# Shaping a nanobody against an archaeal OB domain

The target is an OB domain-containing protein from a Candidatus Aenigmatarchaeota archaeon. The site spans several strands, the adjoining loops and the N-terminal tail.

Target: MAGFKTEPSVWRRVSEINPNLDTRVRILGKIIDPQEGFFVMDDGSGNITVSYSDESPKPEELKQGLLVRVIGFVIPSEPIELQAEIIHDMSKLNTKYLDILRS

Starting nanobody: QVQLVESGGGLVQAGGSLRLSCAASGFTGRILAEAWYRQAPGKEREWVAAINPKGIEERYADSVKGRFTISRDNAKNTVYLQMNSLKPEDTAVYYCNVIIRLLSGRLEDYWGQGTQVTVSA

This is the structural model for those sequences.
């Protein structure tokens, strides 16, 4: 009868996402194909489609080349997709802060 | 508070069928996405079937394609897994996972406690 919530998100590279085990992930990468209601992003290890809605916290403009961190739910399939919970604009990211953001 | 109630598991002979249900209640909002997973003793959990949140595409693991069908009754906020031509290797605890958009705009997901499916030779 009872439900329970998924554990906190984990840091992943796109190529590391396991659709059987990972349910909530953090990904850092660049938008390479912005579309209405979704975009494709690339993190150097692979590409992944990220769906979002107007209700999701996100930057005002999701343009090609924007560095973003996506916190989202894994949609198991081939190819894997994400349903974004939050999208952060990371364009001001200093590389020395990456380990802090990934923890 | 959100509740997920899974049902429909049981003991069945190979070649038989079962229909699993996952009823969601206790929330104000909408279901965006749903999936079924399973875990056999001594094995890692694996996804079985999902409905894509962009709409209506059903997705299946290769091991169940053509035998299992995922569906949703929006009026009842209930997700189903129709399992046909069952095999002993389908024996597992089956879990429902749903992603809900609350009226606040926040996304949350929930897991059921699982229902046992046992397929005998």
């Amino acid at each position: 009868m009872a439900g329970f919530k998924t554990e906190p998100s984990v840091w992943r590279r796109v190529s590391e996402i396991n659709p059987n085990l990972d349910t909530r992930v953090r990904i850092l990468g660049k938008i390479i194909d912005p579309q209405e209601g979704f975009f494709v992003m690339d993190d150097g290890s692979g590409n992944i489609t990220v769906s979002y809605s107007d209700e999701s916290p996100k930057p005002e403009e999701l343009k090609q080349g924007l560095l973003v961190r996506v916190i989202g739910f894994v949609i198991p399939s081939e190819p894997i997709e994400l349903q974004a919970e939050i999208i952060h604009d990371m364009s001001k990211l200093n590389t020395k802060y990456l380990d802090i953001l990934r923890s | 508070q959100v509740q997920l109630v899974e049902s429909g598991g049981g003991l069945v002979q190979a070649g038989g069928s079962l229909r699993l249900s996952c009823a969601a209640s206790g929330f104000t909002g909408r279901i965006l996405a749903e999936a079924w997973y399973r875990q056999a003793p001594g094995k890692e959990r694996e996804w079985v079937a999902a409905i894509n949140p962009k709409g209506i595409e059903e997705r299946y693991a290769d091991s169940v394609k053509g035998r299992f069908t995922i569906s949703r009754d929006n009026a009842k906020n209930t997700v189903y897994l129709q399992m046909n031509s069952l095999k002993p290797e389908d024996t597992a605890v089956y879990y429902c996972n749903v992603i809900i958009r609350l009226l606040s705009g926040r996304l949350e997901d929930y897991w059921g406690q699982g229902t046992q499916v046992t397929v005998s030779a």

Every structure here, and every verdict on binding, comes from computation rather than experiment. Numbering is sequential along each chain, not an antibody scheme. Edits are always in the binder, and each step is compared with the best design so far.

## CDR1 and CDR3 near Q83 and K5

Problem: L32 rests on target Q83, and E108 forms a salt bridge with target K5. What do L32I and E108M do?

Solution: Predicted affinity falls sharply, and no reliable pose emerges. Isoleucine's branch near the backbone or the lost charge could be responsible.

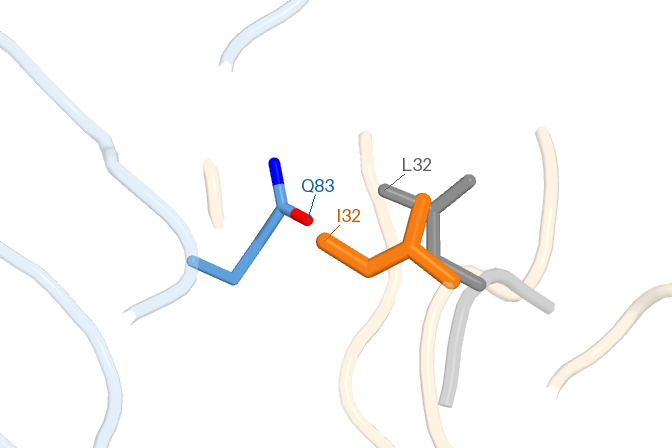
L32I by target Q83, overlaid on the earlier pose, with the old side chain gray, the new orange and target residues blue. The close-ups each come from a single predicted structure, whose polar contacts are dashed; the text follows the consensus of the predictions, so the two can differ.

Problem: L32 meets target Q83, L107 meets target F73, and R106 has no steady partner. What about L32V, R106H and L107M?

Solution: Predicted binding is improved, and all three edits are kept. V32 and H106 only graze the target, while M107 packs on target F73 and E85 and makes backbone hydrogen bonds with R24 and E85. That anchoring may outweigh polar contacts lost elsewhere, though no edit is isolated.

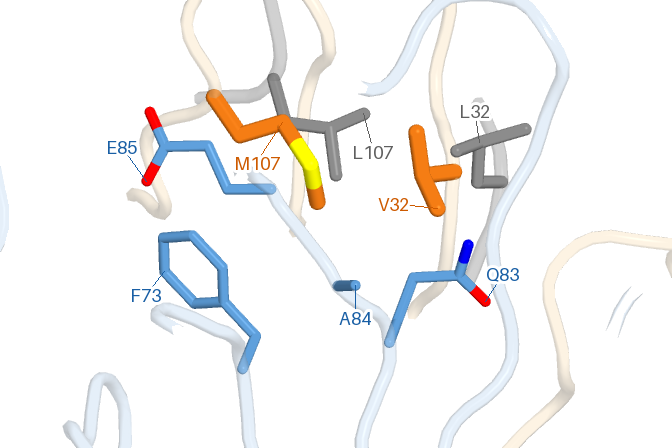
L107M and L32V with target F73, Q83 and E85.

## CDR2 beside S77 and E81

Problem: R59 now hydrogen-bonds to target S77 and pairs with target E81. How does R59Q fare?

Solution: Predicted affinity drops steeply, leaving no dependable pose. Shorter, neutral glutamine probably cannot span the same partners.

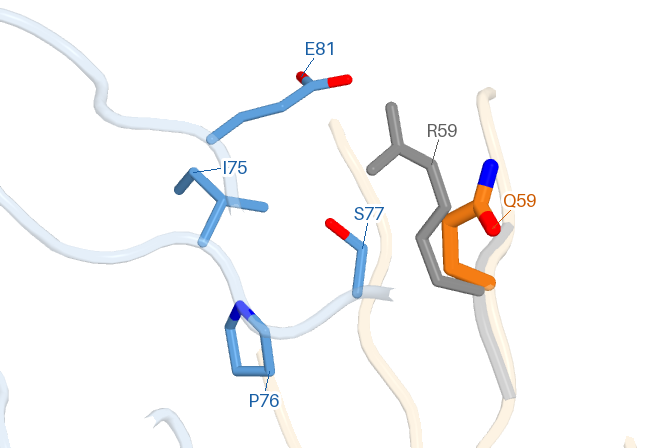
R59Q overlaid on the earlier pose, near target S77 and E81.

Problem: R59 has those same partners, while E108 only brushes target K5, T6, R24 and F73. What follows from R59Y and E108D?

Solution: Predicted binding is reduced. D108 gains a salt bridge with target R24, but Y59 keeps only the packing on S77. Binder E57 also ends up near target E81, so repulsion may contribute.

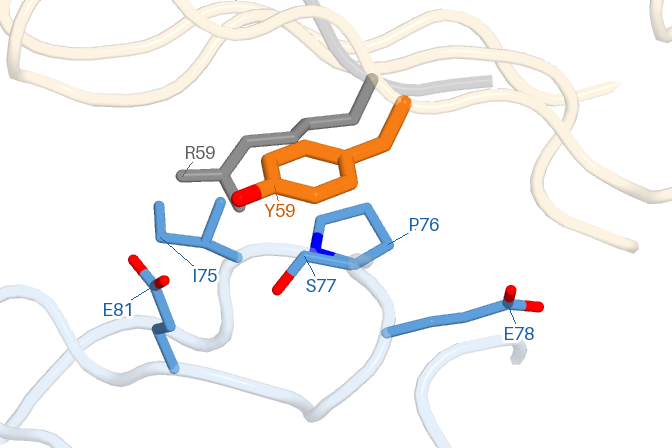
R59Y near target S77 and E81.

## The loops facing T6 and E55

Problem: D109 hydrogen-bonds to target T6 and packs on T6 and F73. What does D109T do?

Solution: Predicted binding is essentially unchanged, so D109 stays. Threonine keeps the packing and bonds to T6 backbone to backbone, suggesting that the charge is dispensable.

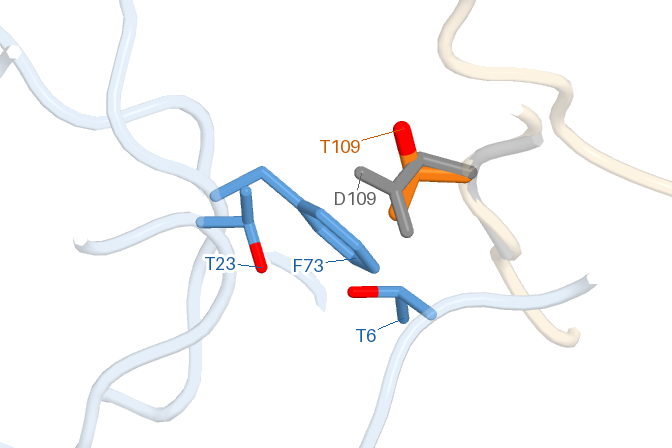
D109T with target T6 and F73.

Problem: R30 and R101 both form salt bridges with target E55, R101 also bonds to target S56 and A84, and P53 rests on target Q83. What of R30F, P53K and R101K?

Solution: There is a large fall in predicted affinity. F30 and K53 find no steady partners, and K101 hardly reaches the target. Losing both bridges to E55 is a plausible cause, but the proline edit could matter too.

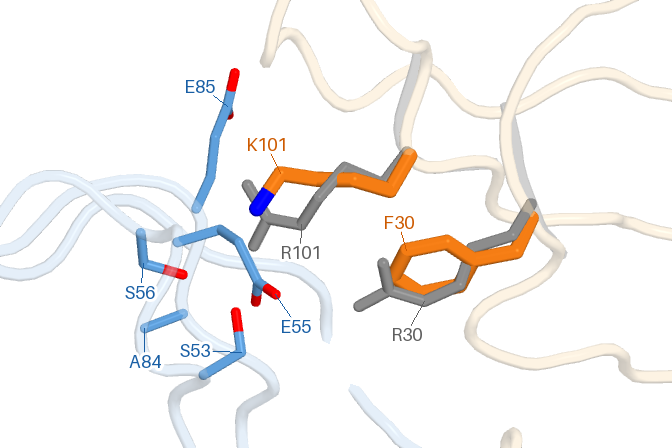
R101K and R30F near target E55 and S56.

Problem: What happens with R101T alone, given that arginine's links to target E55, S56 and A84?

Solution: Predicted affinity holds about level, and R101 is retained. T101 makes no lasting contact, while binder Y37 and P53 gain packing on target P76 and S51. With R30 still present, this arginine appears expendable.

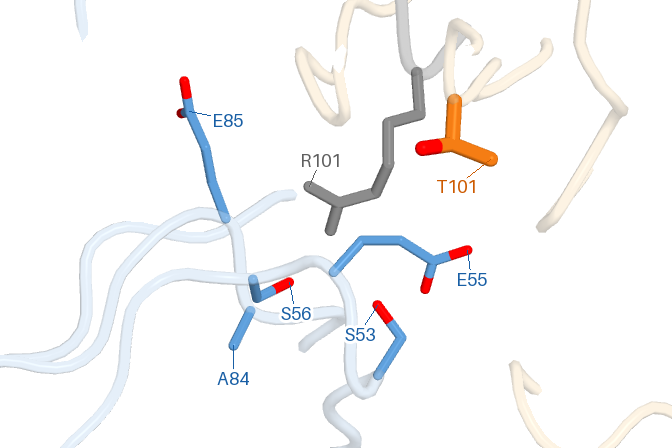
R101T near target E55, S56 and A84.

Problem: D109 still touches target T6 and F73. How does D109A compare?

Solution: Predicted affinity rises, and A109 is carried forward. Alanine keeps only the contact with F73. Holding a carboxylate against an aromatic ring probably costs more than its hydrogen bond repays, and since threonine brought no gain, small size or lack of polarity may count too.

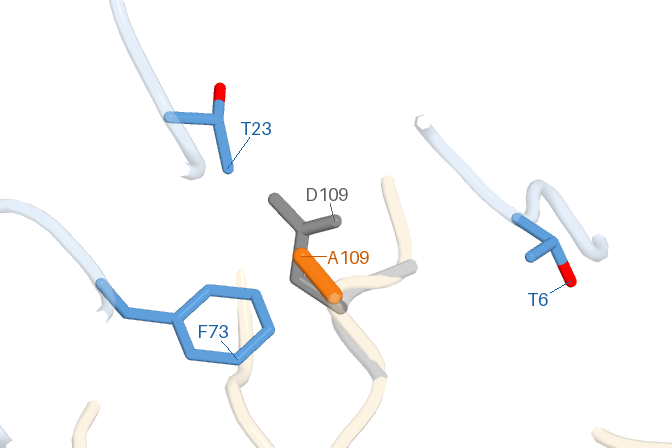
D109A with target T6 and F73.

## Around F73, I75 and Q83

Problem: A33 grazes target I75, I99 packs on target F73, and M107 holds target R24, F73 and E85. What do A33I, I99L and M107E bring?

Solution: Predicted binding is greatly reduced, with no trustworthy pose. Glutamate beside F73 and the acidic E85 is a reasonable suspect, although the other edits cannot be excluded.

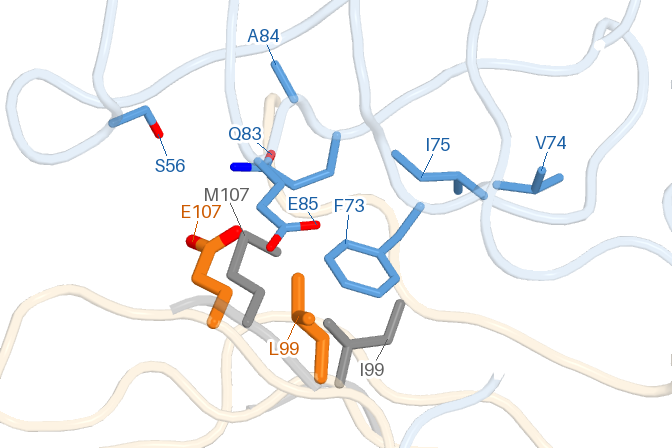
M107E and I99L near target F73 and E85.

Problem: R59 now just packs on target S77, and A109 on target F73. What about R59Y with A109E?

Solution: Predicted affinity falls a long way. Y59 still meets S77, and E109 hydrogen-bonds to target T23. However, it puts a charge back against F73, which may be the larger cost.

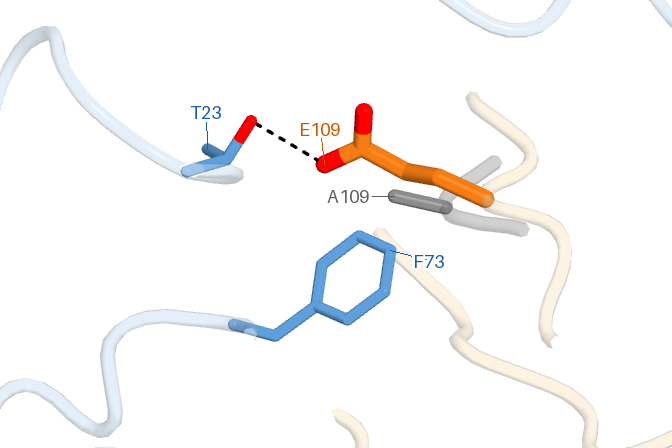
A109E with target T23 and F73.

Problem: V32 packs on target Q83, E108 now bonds to target T6, and Y110 lies on target F4. How do V32G, E108Y and Y110R fare?

Solution: Predicted binding is reduced. R110 still meets F4, but G32 and Y108 only skim Q83 and F73, and binder R101 loses its salt bridge. Thinner packing may contribute, despite new contacts from binder A33.

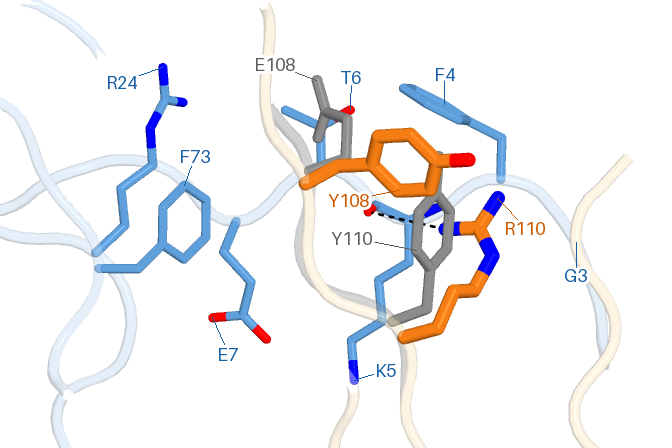
Y110R and E108Y near target F4, T6 and F73.

Problem: R30 pairs with target E55, N52 brushes target I75, and I99 meets target F73. What do R30K, N52L and I99P do?

Solution: Predicted affinity falls. L52 packs on target I75 and E81, and P99 still touches F73, but neither K30 nor binder R101 bridges to E55. That loss, or proline's constraint on the backbone, could explain it.

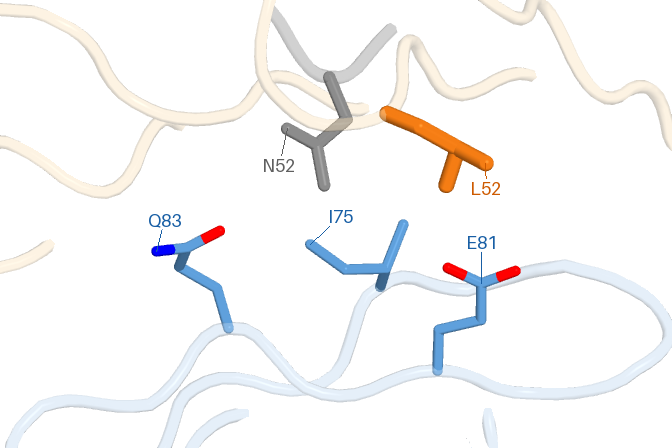
N52L with target I75 and E81.

## CDR2 and its neighbours near P76 and E81

Problem: R59 leans on target S77, and Y110 on target F4. What is the effect of R59Y with Y110F?

Solution: Predicted binding stays much the same, and neither edit is adopted. F110 keeps the F4 contact without a hydroxyl. Y59 packs on S77 and here hydrogen-bonds to target E81. Tyrosine thus seems tolerable, pointing to its companion edits in the earlier losses.

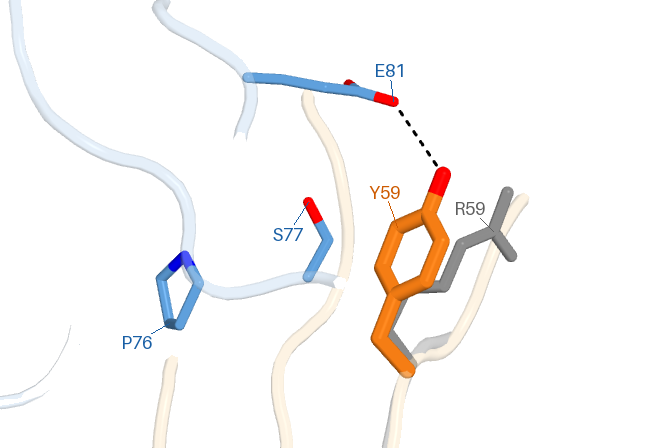
R59Y with target S77 and E81.

Problem: V32 meets target Q83, A35 grazes target P76, and K54 has no steady partner. What comes of V32T, A35D and K54R?

Solution: Predicted affinity goes down. Yet T32 hydrogen-bonds to Q83, and R54 packs on target F38 and S51 and pairs with E81. Pressing the charged D35 against nonpolar P76 may outweigh these gains, and the framework's contacts also shift.

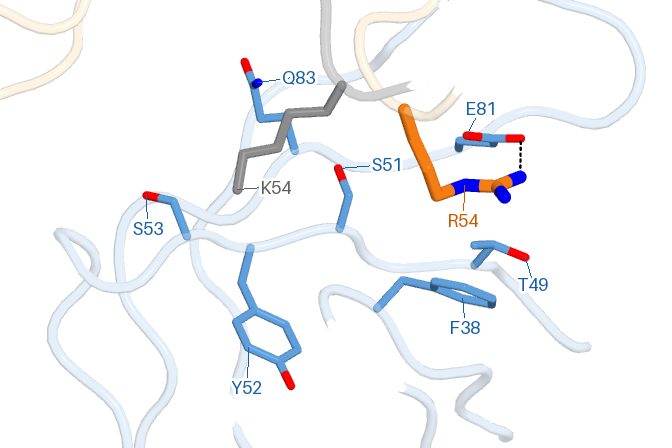
K54R with target F38, S51 and E81.

## The surface from F73 to P76

Problem: A33 scarcely reaches target I75, and I99 packs on target F73. What about A33F and I99V?

Solution: Predicted binding is improved, and both edits join the best design so far. F33 spreads across target F73, I75 and Q83, while V99 keeps its F73 contact. The ring probably fills hydrophobic space, perhaps with room made by the smaller valine.

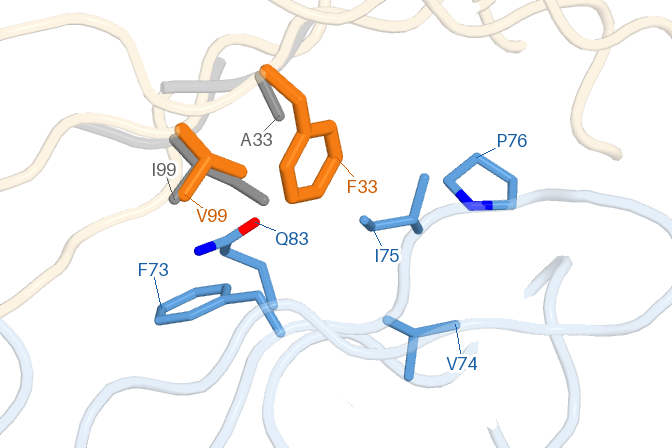
A33F and I99V with target F73, I75 and Q83.

Problem: N52 now has no steady target contact. What does N52L do alone?

Solution: Predicted affinity barely moves, so N52 remains. Leucine reaches target I75, but binder F33, Y37 and R101 each lose a contact, possibly cancelling the gain.

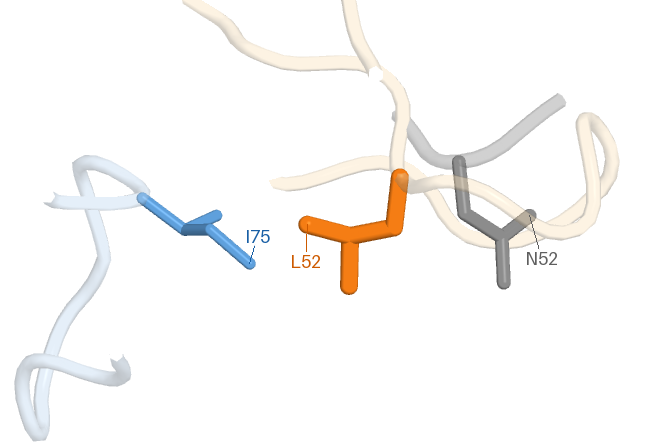
N52L beside target I75.

Problem: A35 rests on target P76, A109 on target F73, and E108 only brushes its neighbours. How do A35V, E108K and A109S fare?

Solution: Predicted binding is about unchanged, and the edits are set aside. V35 and S109 keep the old partners, and K108 packs on target T6. Modest, uncharged side chains seem acceptable at 35 and 109, and 108 apparently need not be acidic.

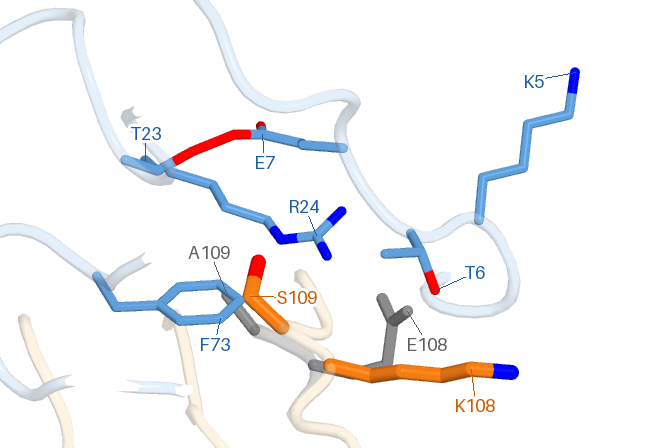
A109S and E108K near target T6 and F73.

Problem: V32 packs on target Q83, and F33 on target F73, I75 and Q83. What follows from V32L and F33N?

Solution: Predicted affinity falls. L32 hardly touches Q83, N33 retains only I75, and binder Y37 and A50 leave target P76. A small polar amide is probably a poor substitute for the ring.

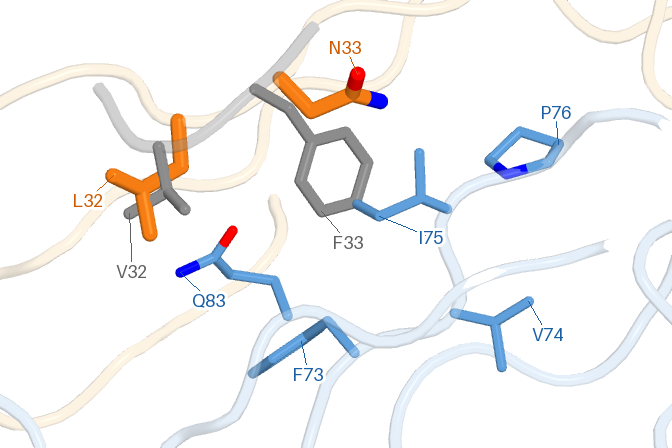
F33N and V32L near target F73, I75 and Q83.

## What this target wants

The best design overall carries L32V, A33F, I99V, R106H, L107M and D109A. Its predicted binding is far better than the start's, and its interface is modelled with confidence.

Final nanobody: QVQLVESGGGLVQAGGSLRLSCAASGFTGRIVFEAWYRQAPGKEREWVAAINPKGIEERYADSVKGRFTISRDNAKNTVYLQMNSLKPEDTAVYYCNVVIRLLSGHMEAYWGQGTQVTVSA

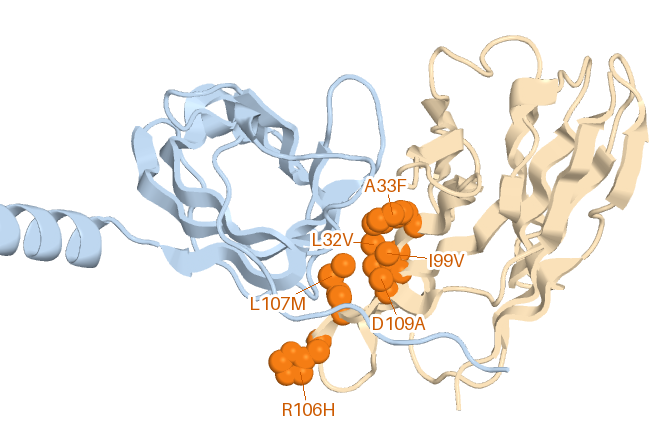
The final complex, with the target pale blue, the binder pale orange and side chains that differ from the start as orange spheres.

The predictions favor nonpolar cover over target F73, supplied by binder F33, V99, M107 and A109, with V32 against target Q83. Only alanine at 109 shows a gain on its own; the other edits came in groups. Binder A35, Y37, W47 and A50 surround target P76, while R45 and W47 hydrogen-bond to the loop around target N20.

At the edges, the predictions favor keeping R30 by target E55, and arginine, or possibly tyrosine, at 59 by target S77 and E81. Positions 52, 101 and 110 look more forgiving. They argue against glutamine at 59 and an acid at 109 and, less certainly, against acids at 35 or 107 and a small polar residue at 33. Extra hydrogen bonds and salt bridges do not by themselves raise predicted affinity here.